# Reading a nanobody interface, mutant by mutant

Target, a Zn-ribbon motif protein: MAKPNKKGPTKTVDICCSKCKTVLFKYRKGGKGALVKCFKERIVKDFTIEPATCPECGGVFARDTLIRGTPAFKIIGGKAIMK

Starting nanobody binder, numbered sequentially along its chain: QVQLVESGGGVVQTGDSLMLSCTVSGHISNIFMMGWFRQTPRKQREFVAAITRRSGYQIYGNSVKGRFTVSRDNAKNMVYLRMNSLKPEDTAVYFCAVQESPPQNRITPERMDYWGQGTQVTVSS

A model of the two together, with the target as the first chain:
């Protein structure tokens, strides 16, 4: 599996808590697929205080991990949505 | 405009408990987070605890985790700090503060929009 797309088209999207809808990240999404992970290098703005934790409700929405050697938050199923 | 008034400070002994209260009044609809800082003469204001207004999520500074509890009563527009197992090191002026924007990585004094006047807590040996 390759690293994140270096040159593909990207849009900045809001990644929001599924429960309370508070914005968690402003994120550069490179692909068209479902929200599975957020590479840390693509996070334009991080609204969290504690890693992978909603700043409004405290819900944990992701795991801090490496995906093919690249630091990322792997989204816990259904805990964050793209807007 | 938001006004904040603290109460409940005083002199107590090591191991005692104390509860601080903060009355929040004025234009409160845009408040994201309410919290407590403290200051000693030799140091800048230190983050103590905060609670989000809408969901009640609590955040603590490392030095007070497990000993202090922040809470709020939105019907009365009150924020509270229960301080247990007090130590001389907890001696400080305690300030209530509010922030209208979500934090970014840290809760810092520079990001607070409104401050109370402070209340003295003194913990004797």
């Amino acid at each position: 599996m390759a690293k994140p797309n270096k040159k593909g088209p990207t849009k900045t999207v809001d990644i929001c808590c599924s429960k309370c809808k508070t914005v968690l990240f402003k994120y550069r999404k490179g692909g068209k697929g479902a929200l599975v992970k957020c590479f840390k290098e693509r996070i334009v703005k991080d609204f969290t205080i504690e890693p992978a934790t909603c700043p409004e409700c405290g819900g944990v929405f992701a795991r801090d991990t490496l995906i093919r050697g690249t630091p990322a938050f792997k989204i816990i199923g259904g805990k964050a949505i793209m807007k | 405009q938001v006004q904040l008034v603290e109460s409940g400070g005083g002199v107590v002994q090591t191991g005692d408990s104390l509860m601080l209260s903060c009355t929040v009044s004025g234009h409160i609809s845009n408040i994201f987070m309410m919290g407590w800082f403290r200051q000693t003469p030799r140091k800048q204001r230190e983050f103590v605890a905060a609670i989000t207004r809408r969901s009640g999520y609590q955040i603590y500074g490392n030095s007070v985790k497990g000993r202090f509890t922040v809470s709020r009563d939105n019907a009365k527009n009150m924020v509270y700090l229960r301080m247990n197992s007090l130590k001389p090191e907890d001696t400080a002026v305690y300030f209530c503060a509010v922030q209208e924007s979500p934090p970014q990585n840290r809760i810092t004094p520079e990001r607070m929009d409104y401050w109370g006047q402070g209340t003295q807590v003194t913990v004797s040996s």

Every structure and outcome here reflects how a predictive model sees the interface, and none is a laboratory measurement.

## 1. Q104Y

Problem: What happens when Q104Y puts an aromatic ring into the binder's CDR3 loop?

Solution: The replacement is predicted to impair binding. Gln104 only grazes the target's Lys45, Asp46, Phe47 and Thr48, yet with tyrosine the model cannot place the binder reliably. The bulkier ring may fit poorly here. The starting design remains the baseline.

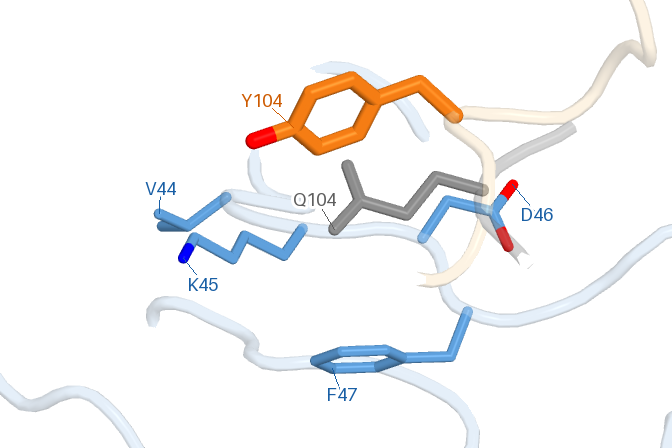
Q104Y beside the target's Lys45, Asp46 and Phe47, with the old side chain gray, the new one orange and target residues blue. Dashes in these pictures mark polar contacts in a single prediction; the text counts only contacts that most of the models share.

## 2. I107S

Problem: How does the small, polar side chain of I107S fare in CDR3?

Solution: Predicted affinity falls, so Ile107 stays. It rests against the target's Ile49, whereas the serine mutant has no dependable pose. Serine probably offers too little nonpolar surface to cover that hydrophobic neighbor.

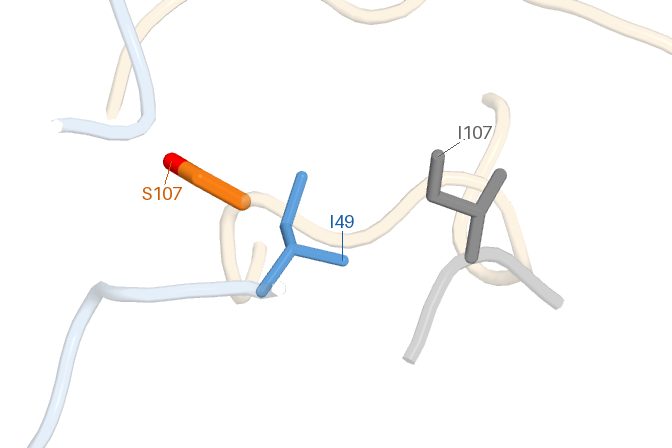
I107S near the target's Ile49, with the mutant laid onto the earlier design's pose.

## 3. R54S

Problem: In CDR2, R54S trades a long, positive side chain for a short, neutral one. What follows?

Solution: This mutant is a poorer predicted binder and is set aside. Arg54 hydrogen-bonds to the backbone of the target's Cys20 and lies against Glu56. With serine, the binder's placement becomes uncertain, perhaps because reach and positive charge matter near that glutamate.

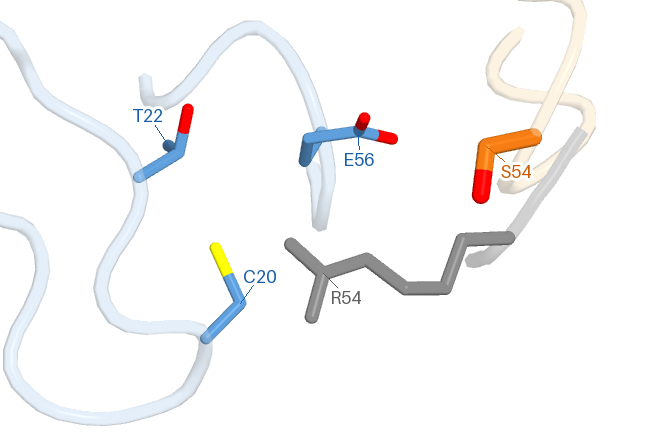
R54S with the target's Cys20, Thr22 and Glu56.

## 4. N105T

Problem: What does N105T, a swap between polar residues in CDR3, do?

Solution: It underperforms in silico, and the baseline holds. Asn105 forms a backbone-to-backbone hydrogen bond with the target's Thr48, while the mutant yields no trustworthy complex. Threonine branches close to the main chain, which may disfavor the loop shape needed for that bond.

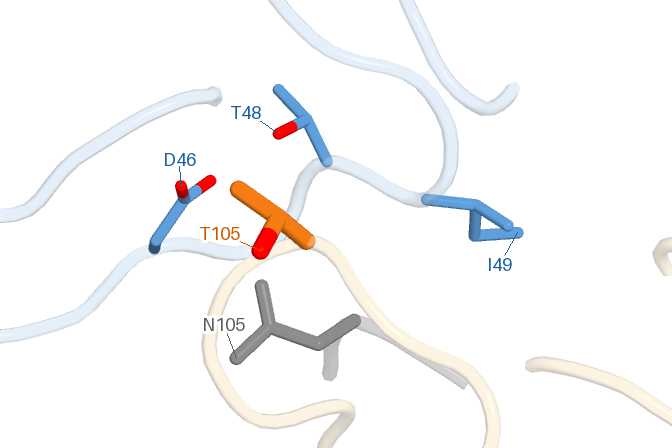
N105T with the target's Asp46, Thr48 and Ile49.

## 5. T52E

Problem: T52E brings a negative charge into CDR2. How does the prediction respond?

Solution: The replacement is predicted to diminish binding and is dropped. Thr52 nestles against the target's Glu56 and hydrogen-bonds to its backbone. With glutamate, no convincing pose emerges, plausibly because the longer side chain crowds Glu56 and repels its like charge.

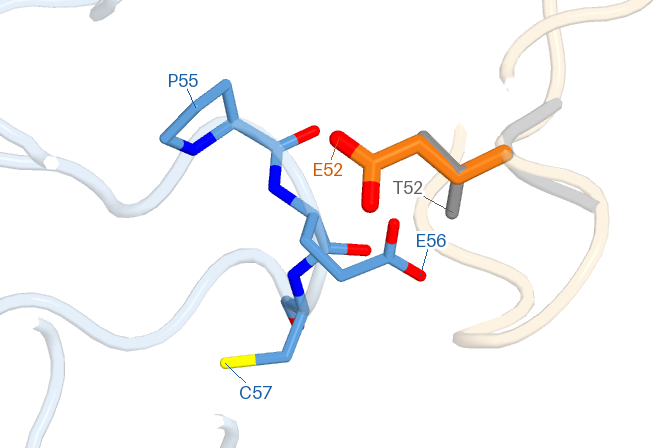
T52E near the target's Pro55, Glu56 and Cys57, with the mutant laid onto the earlier design's pose.

## 6. P102L

Problem: What comes of exchanging a CDR3 proline for leucine in P102L?

Solution: Predicted affinity rises, and this mutant becomes the baseline. Pro102 touches the target's Phe47; Leu102 keeps that contact and also reaches Thr22. The longer hydrophobic side chain likely covers this patch more fully.

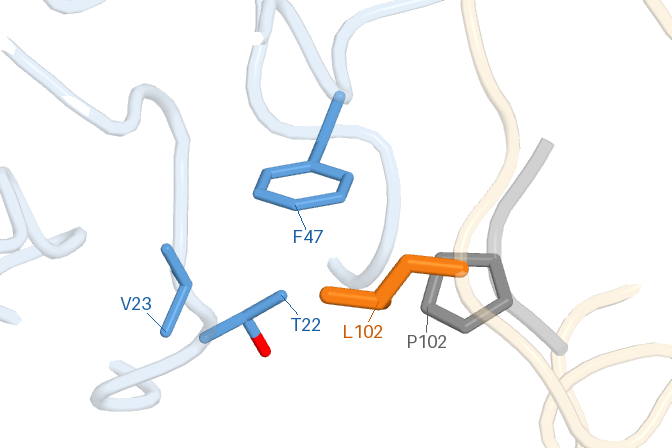
P102L with the target's Thr22, Val23 and Phe47.

## 7. S55H

Problem: How does the design fare when S55H places an imidazole ring in CDR2?

Solution: S55H is predicted to impair binding, so Ser55 stays. Like serine, histidine hydrogen-bonds to the target's Glu56 and presses against Glu56 and Cys57, and it adds contact with Cys20. However, the binder's Arg54 loses its hydrogen bonds to the target's Thr22 and Cys20 backbone, and the binder's Tyr57 loses touch with Glu56. The ring seems to make room at its neighbors' expense.

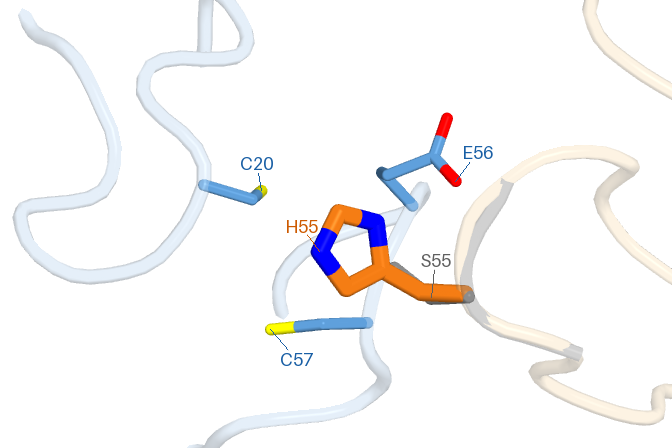
S55H with the target's Cys20, Glu56 and Cys57.

## 8. Y57H

Problem: Y57H swaps one aromatic ring for a smaller one in CDR2. What is the effect?

Solution: The mutant outperforms the baseline in silico and takes its place. His57 preserves tyrosine's hydrogen bond to the target's Glu50 and its packing against Cys57 and Gly58, while giving up contact with Glu56. A compact ring may sit more comfortably on this loop, but the contacts alone do not explain the gain.

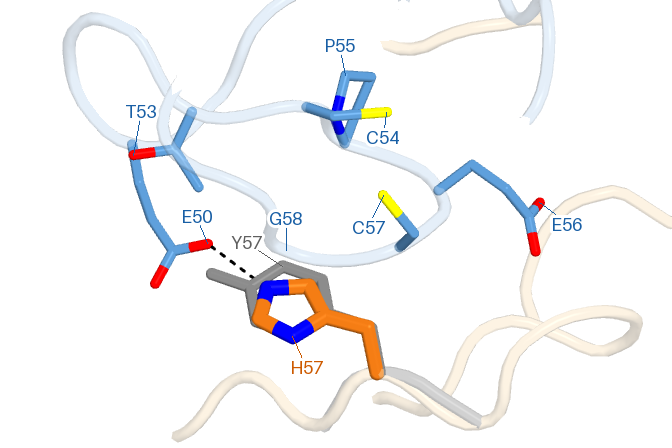
Y57H with the target's Glu50, Glu56, Cys57 and Gly58.

## 9. P103Y

Problem: What happens when P103Y substitutes tyrosine for the proline remaining in this stretch of CDR3?

Solution: Predicted affinity falls sharply, and Pro103 is retained. Proline sits against the target's Ile49 and Pro55, whereas tyrosine merely brushes Phe47. The binder's Ile59 gains contact with Ile49, evidently without compensating. Proline's compact, rigid ring probably both fits this spot and shapes the loop.

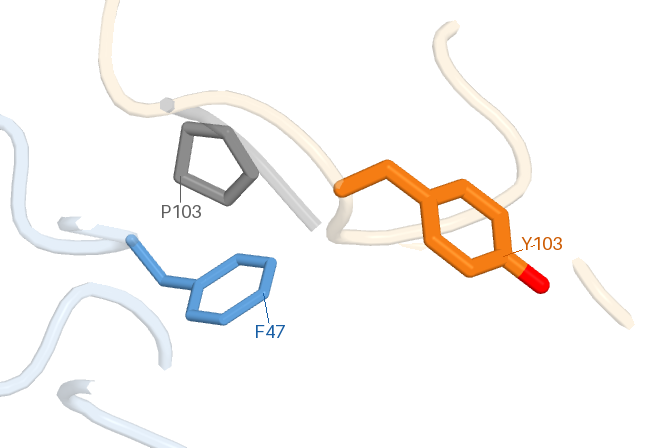
P103Y near the target's Phe47, with the old binder laid onto the new pose.

## 10. L102A

Problem: What does trimming a CDR3 side chain to a methyl group, as L102A does, change?

Solution: The result is a poorer predicted binder, so Leu102 stays. Alanine still meets the target's Phe47 but no longer reaches Thr22. Elsewhere, the binder's Arg54 gains a salt bridge to the target's Glu56, and the binder's Gln104 settles against Lys45. Leucine's coverage appears to be worth more than these gains.

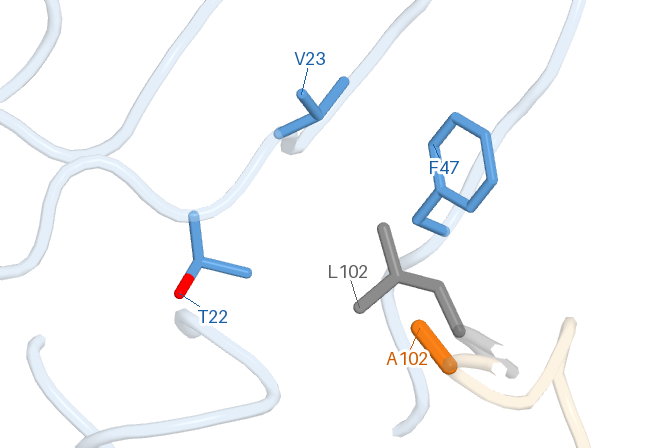
L102A with the target's Thr22, Val23 and Phe47.

## 11. R54K

Problem: R54K exchanges one positive residue for another in CDR2. How do they compare?

Solution: Predicted binding is essentially unchanged, and the baseline keeps Arg54. Arginine hydrogen-bonds to the target's Thr22 and Cys20 backbone and leans on Glu56, while lysine only skims Glu56. Given the setback with serine, a long, positive side chain seems to matter more than those particular bonds.

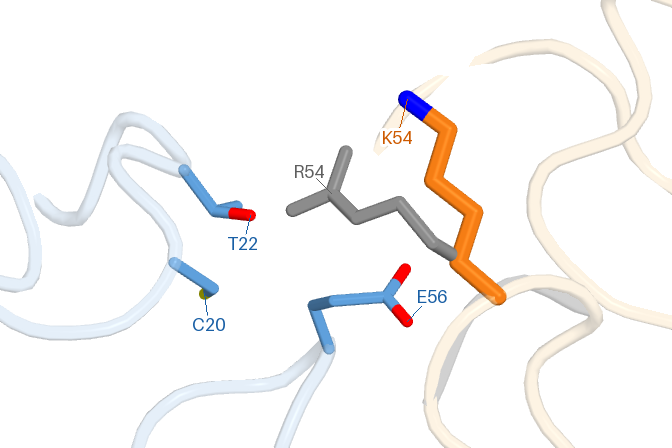
R54K with the target's Cys20, Thr22 and Glu56.

## 12. I59W

Problem: What follows when I59W installs the largest aromatic side chain in CDR2?

Solution: It underperforms in silico and is not kept. Ile59 makes only glancing contact with the target's Ile49 and Glu50, whereas tryptophan lies against Ile49 and Pro55. The added packing does not account for the decline, though the double ring may be awkward to accommodate.

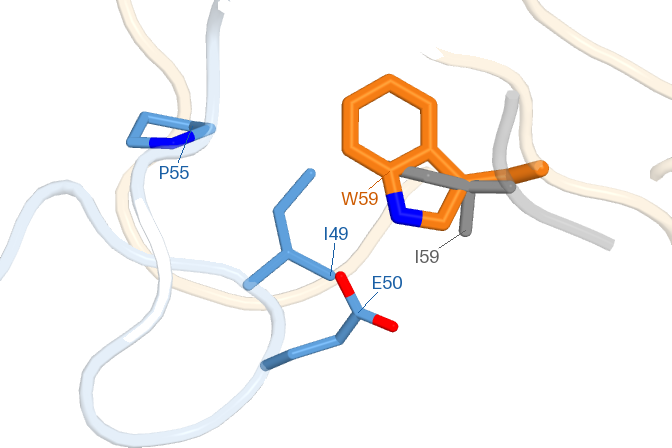
I59W with the target's Ile49, Glu50 and Pro55.

## 13. N105K

Problem: How does the long, positive side chain of N105K fare in CDR3?

Solution: N105K is predicted to boost binding and joins the baseline. Lys105 retains the main-chain hydrogen bond to the target's Thr48 and adds contact with Asp46, on a neighboring strand segment. Unlike threonine, lysine is unbranched, and its charge plausibly complements the aspartate, although no salt bridge is modelled.

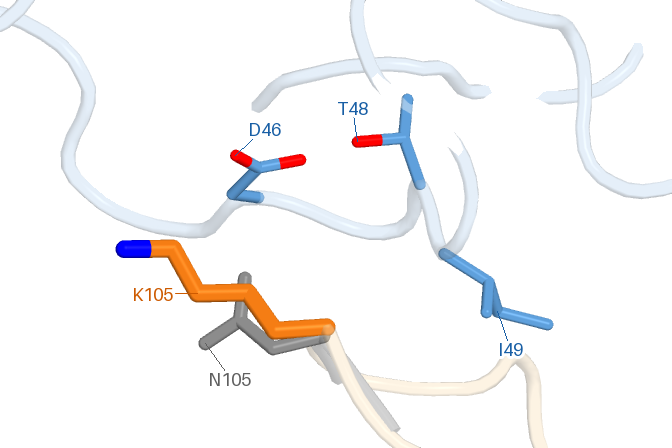
N105K with the target's Asp46, Thr48 and Ile49.

## 14. I59D

Problem: I59D turns a hydrophobic CDR2 residue into a short, acidic one. What results?

Solution: This is a far poorer predicted binder, and it is discarded. Ile59 sits at the fringe of the target's Ile49 and Glu50, but with aspartate the model finds no reliable arrangement. A carboxylate would likely suit neither the nonpolar isoleucine nor the negative glutamate.

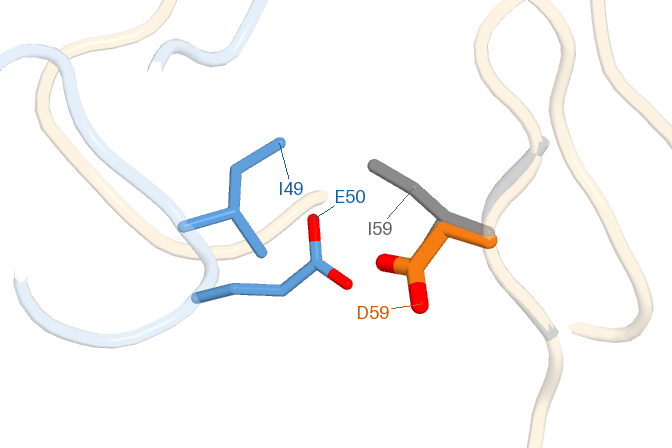
I59D near the target's Ile49 and Glu50, with the mutant laid onto the earlier design's pose.

## 15. P103A

Problem: What happens when P103A puts a small, nonpolar residue in place of the CDR3 proline?

Solution: Predicted affinity falls, so Pro103 stays. Alanine gives up proline's contacts with the target's Ile49 and Pro55 and scarcely reaches Phe47. The binder's Ile59 gains packing against Ile49 and Glu50, but its Lys105 loses the backbone bond to Thr48. With large and small replacements both faring worse, proline's shape and stiffness look important.

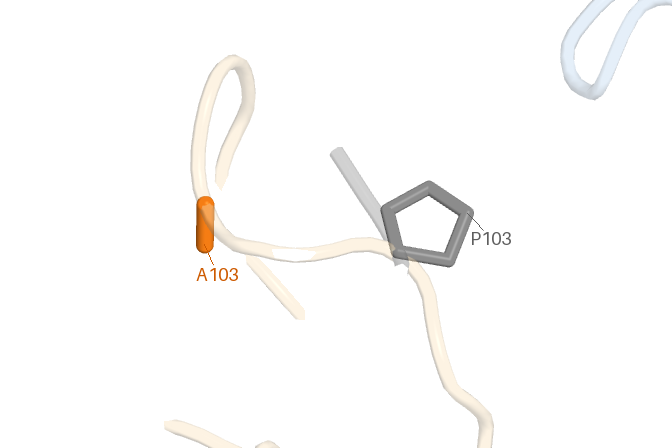
P103A, with the old binder laid onto the new pose and no target residue close enough to draw.

## 16. Q104K

Problem: Q104K adds a positive charge to CDR3. What does that do?

Solution: It is predicted to diminish binding greatly, and Gln104 remains. In this baseline, glutamine rests on the target's Phe47; lysine instead brings its charge close to the target's Lys45. Repulsion is the likely cause. Lysine thus helps at position 105 and hurts next door, apparently because each faces a different target charge.

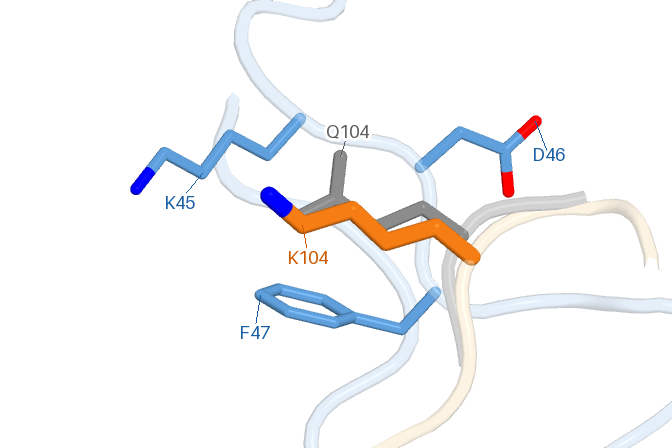
Q104K with the target's Lys45, Asp46 and Phe47.

## 17. I59Y

Problem: How does a ring bearing a hydroxyl group, introduced by I59Y, fare in CDR2?

Solution: The mutant is a better predicted binder and becomes the baseline. Where isoleucine hardly meets the target, Tyr59 packs against Ile49, Glu50 and Pro55 and hydrogen-bonds to the Pro55 backbone. Tryptophan offered packing without that bond, which suggests that tyrosine's size and hydroxyl together suit this site.

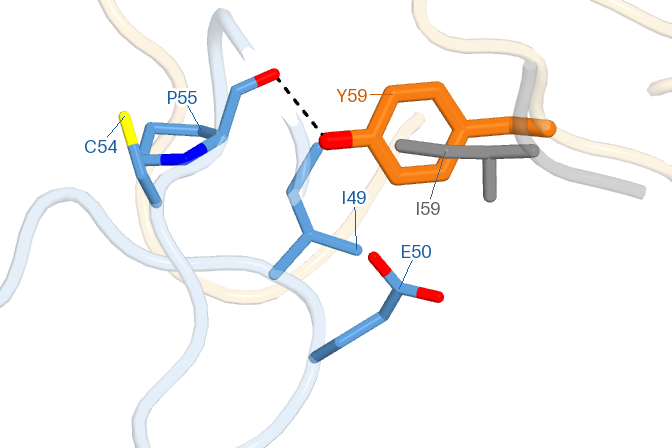
I59Y with the target's Ile49, Glu50 and Pro55.

## 18. H57F

Problem: What changes when H57F makes this CDR2 ring nonpolar?

Solution: The mutant performs about equally in silico, and His57 stays. Phenylalanine still covers the target's Cys57 and Gly58 but cannot hydrogen-bond to Glu50, and the binder's Tyr59 also loses contact with Glu50. These interactions seem dispensable as long as a ring covers the loop.

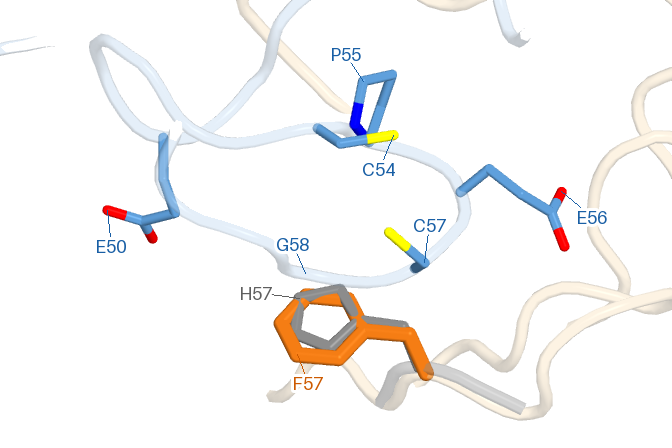
H57F with the target's Glu50, Cys57 and Gly58.

## 19. H57N

Problem: What changes when H57N puts a small amide at the same CDR2 position?

Solution: Predicted affinity drops steeply, so the baseline stands. Asparagine trades histidine's hydrogen bond to the target's Glu50 for one to the Pro55 backbone, and it touches Cys57 but no longer Gly58. The binder's Tyr59 again loses contact with Glu50. Since phenylalanine tolerated the Glu50 losses, the missing ring is the likelier explanation.

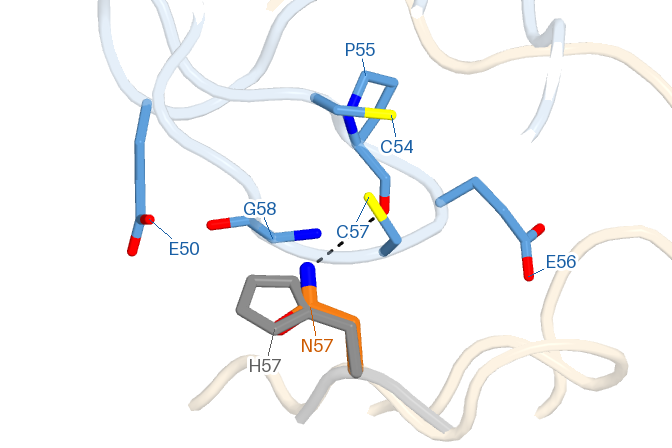
H57N with the target's Glu50, Pro55, Cys57 and Gly58.

## What this target wants from a binder

The best design overall carries Y57H/I59Y/P102L/N105K. It is a far better predicted binder than the starting nanobody, and its interface is modelled with confidence.

Final sequence: QVQLVESGGGVVQTGDSLMLSCTVSGHISNIFMMGWFRQTPRKQREFVAAITRRSGHQYYGNSVKGRFTVSRDNAKNMVYLRMNSLKPEDTAVYFCAVQESLPQKRITPERMDYWGQGTQVTVSS

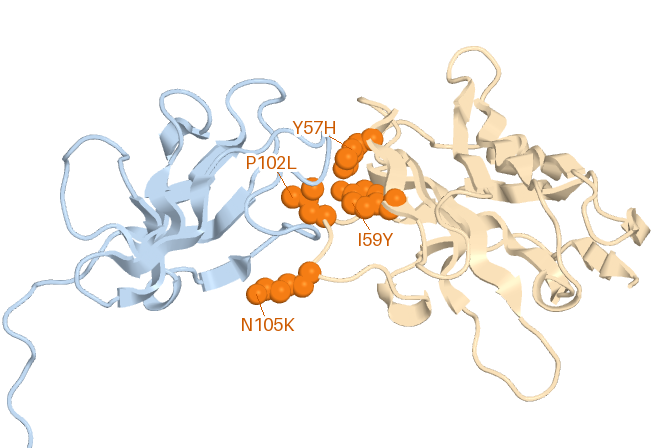
The whole final complex, with the target pale blue, the binder pale orange and side chains that differ from the start as orange spheres.

The predictions favor a binder whose CDR2 grips the target's loop from Pro55 to Gly58. Small, polar Thr52 and Ser55 hydrogen-bond to the target's Glu56, with a long, positive arginine or lysine at binder position 54 nearby. Position 57 prefers a compact aromatic ring, histidine or phenylalanine, over the target's Cys57 and Gly58. Tyrosine at 59 spans the target's Ile49, Glu50 and Pro55. In CDR1, Phe32 also rests on Pro55 and Glu56, though it was never varied.

In CDR3, the predictions favor nonpolar coverage: Leu102 on the target's Phe47, rigid Pro103 on Ile49 and Pro55, and Ile107 on Ile49. Neutral glutamine suits position 104, while Lys105 reaches the target's Asp46 and preserves the backbone bond to Thr48.

They disfavor like charges at close range, namely acids at binder positions 52 and 59 and lysine at 104. They also weigh against extra bulk at 55 and 104, tryptophan at 59, threonine at 105, replacing Pro103, and short side chains at 54, 57, 102 and 107. Added contact alone is no guarantee of a better prediction, especially when neighboring residues lose theirs.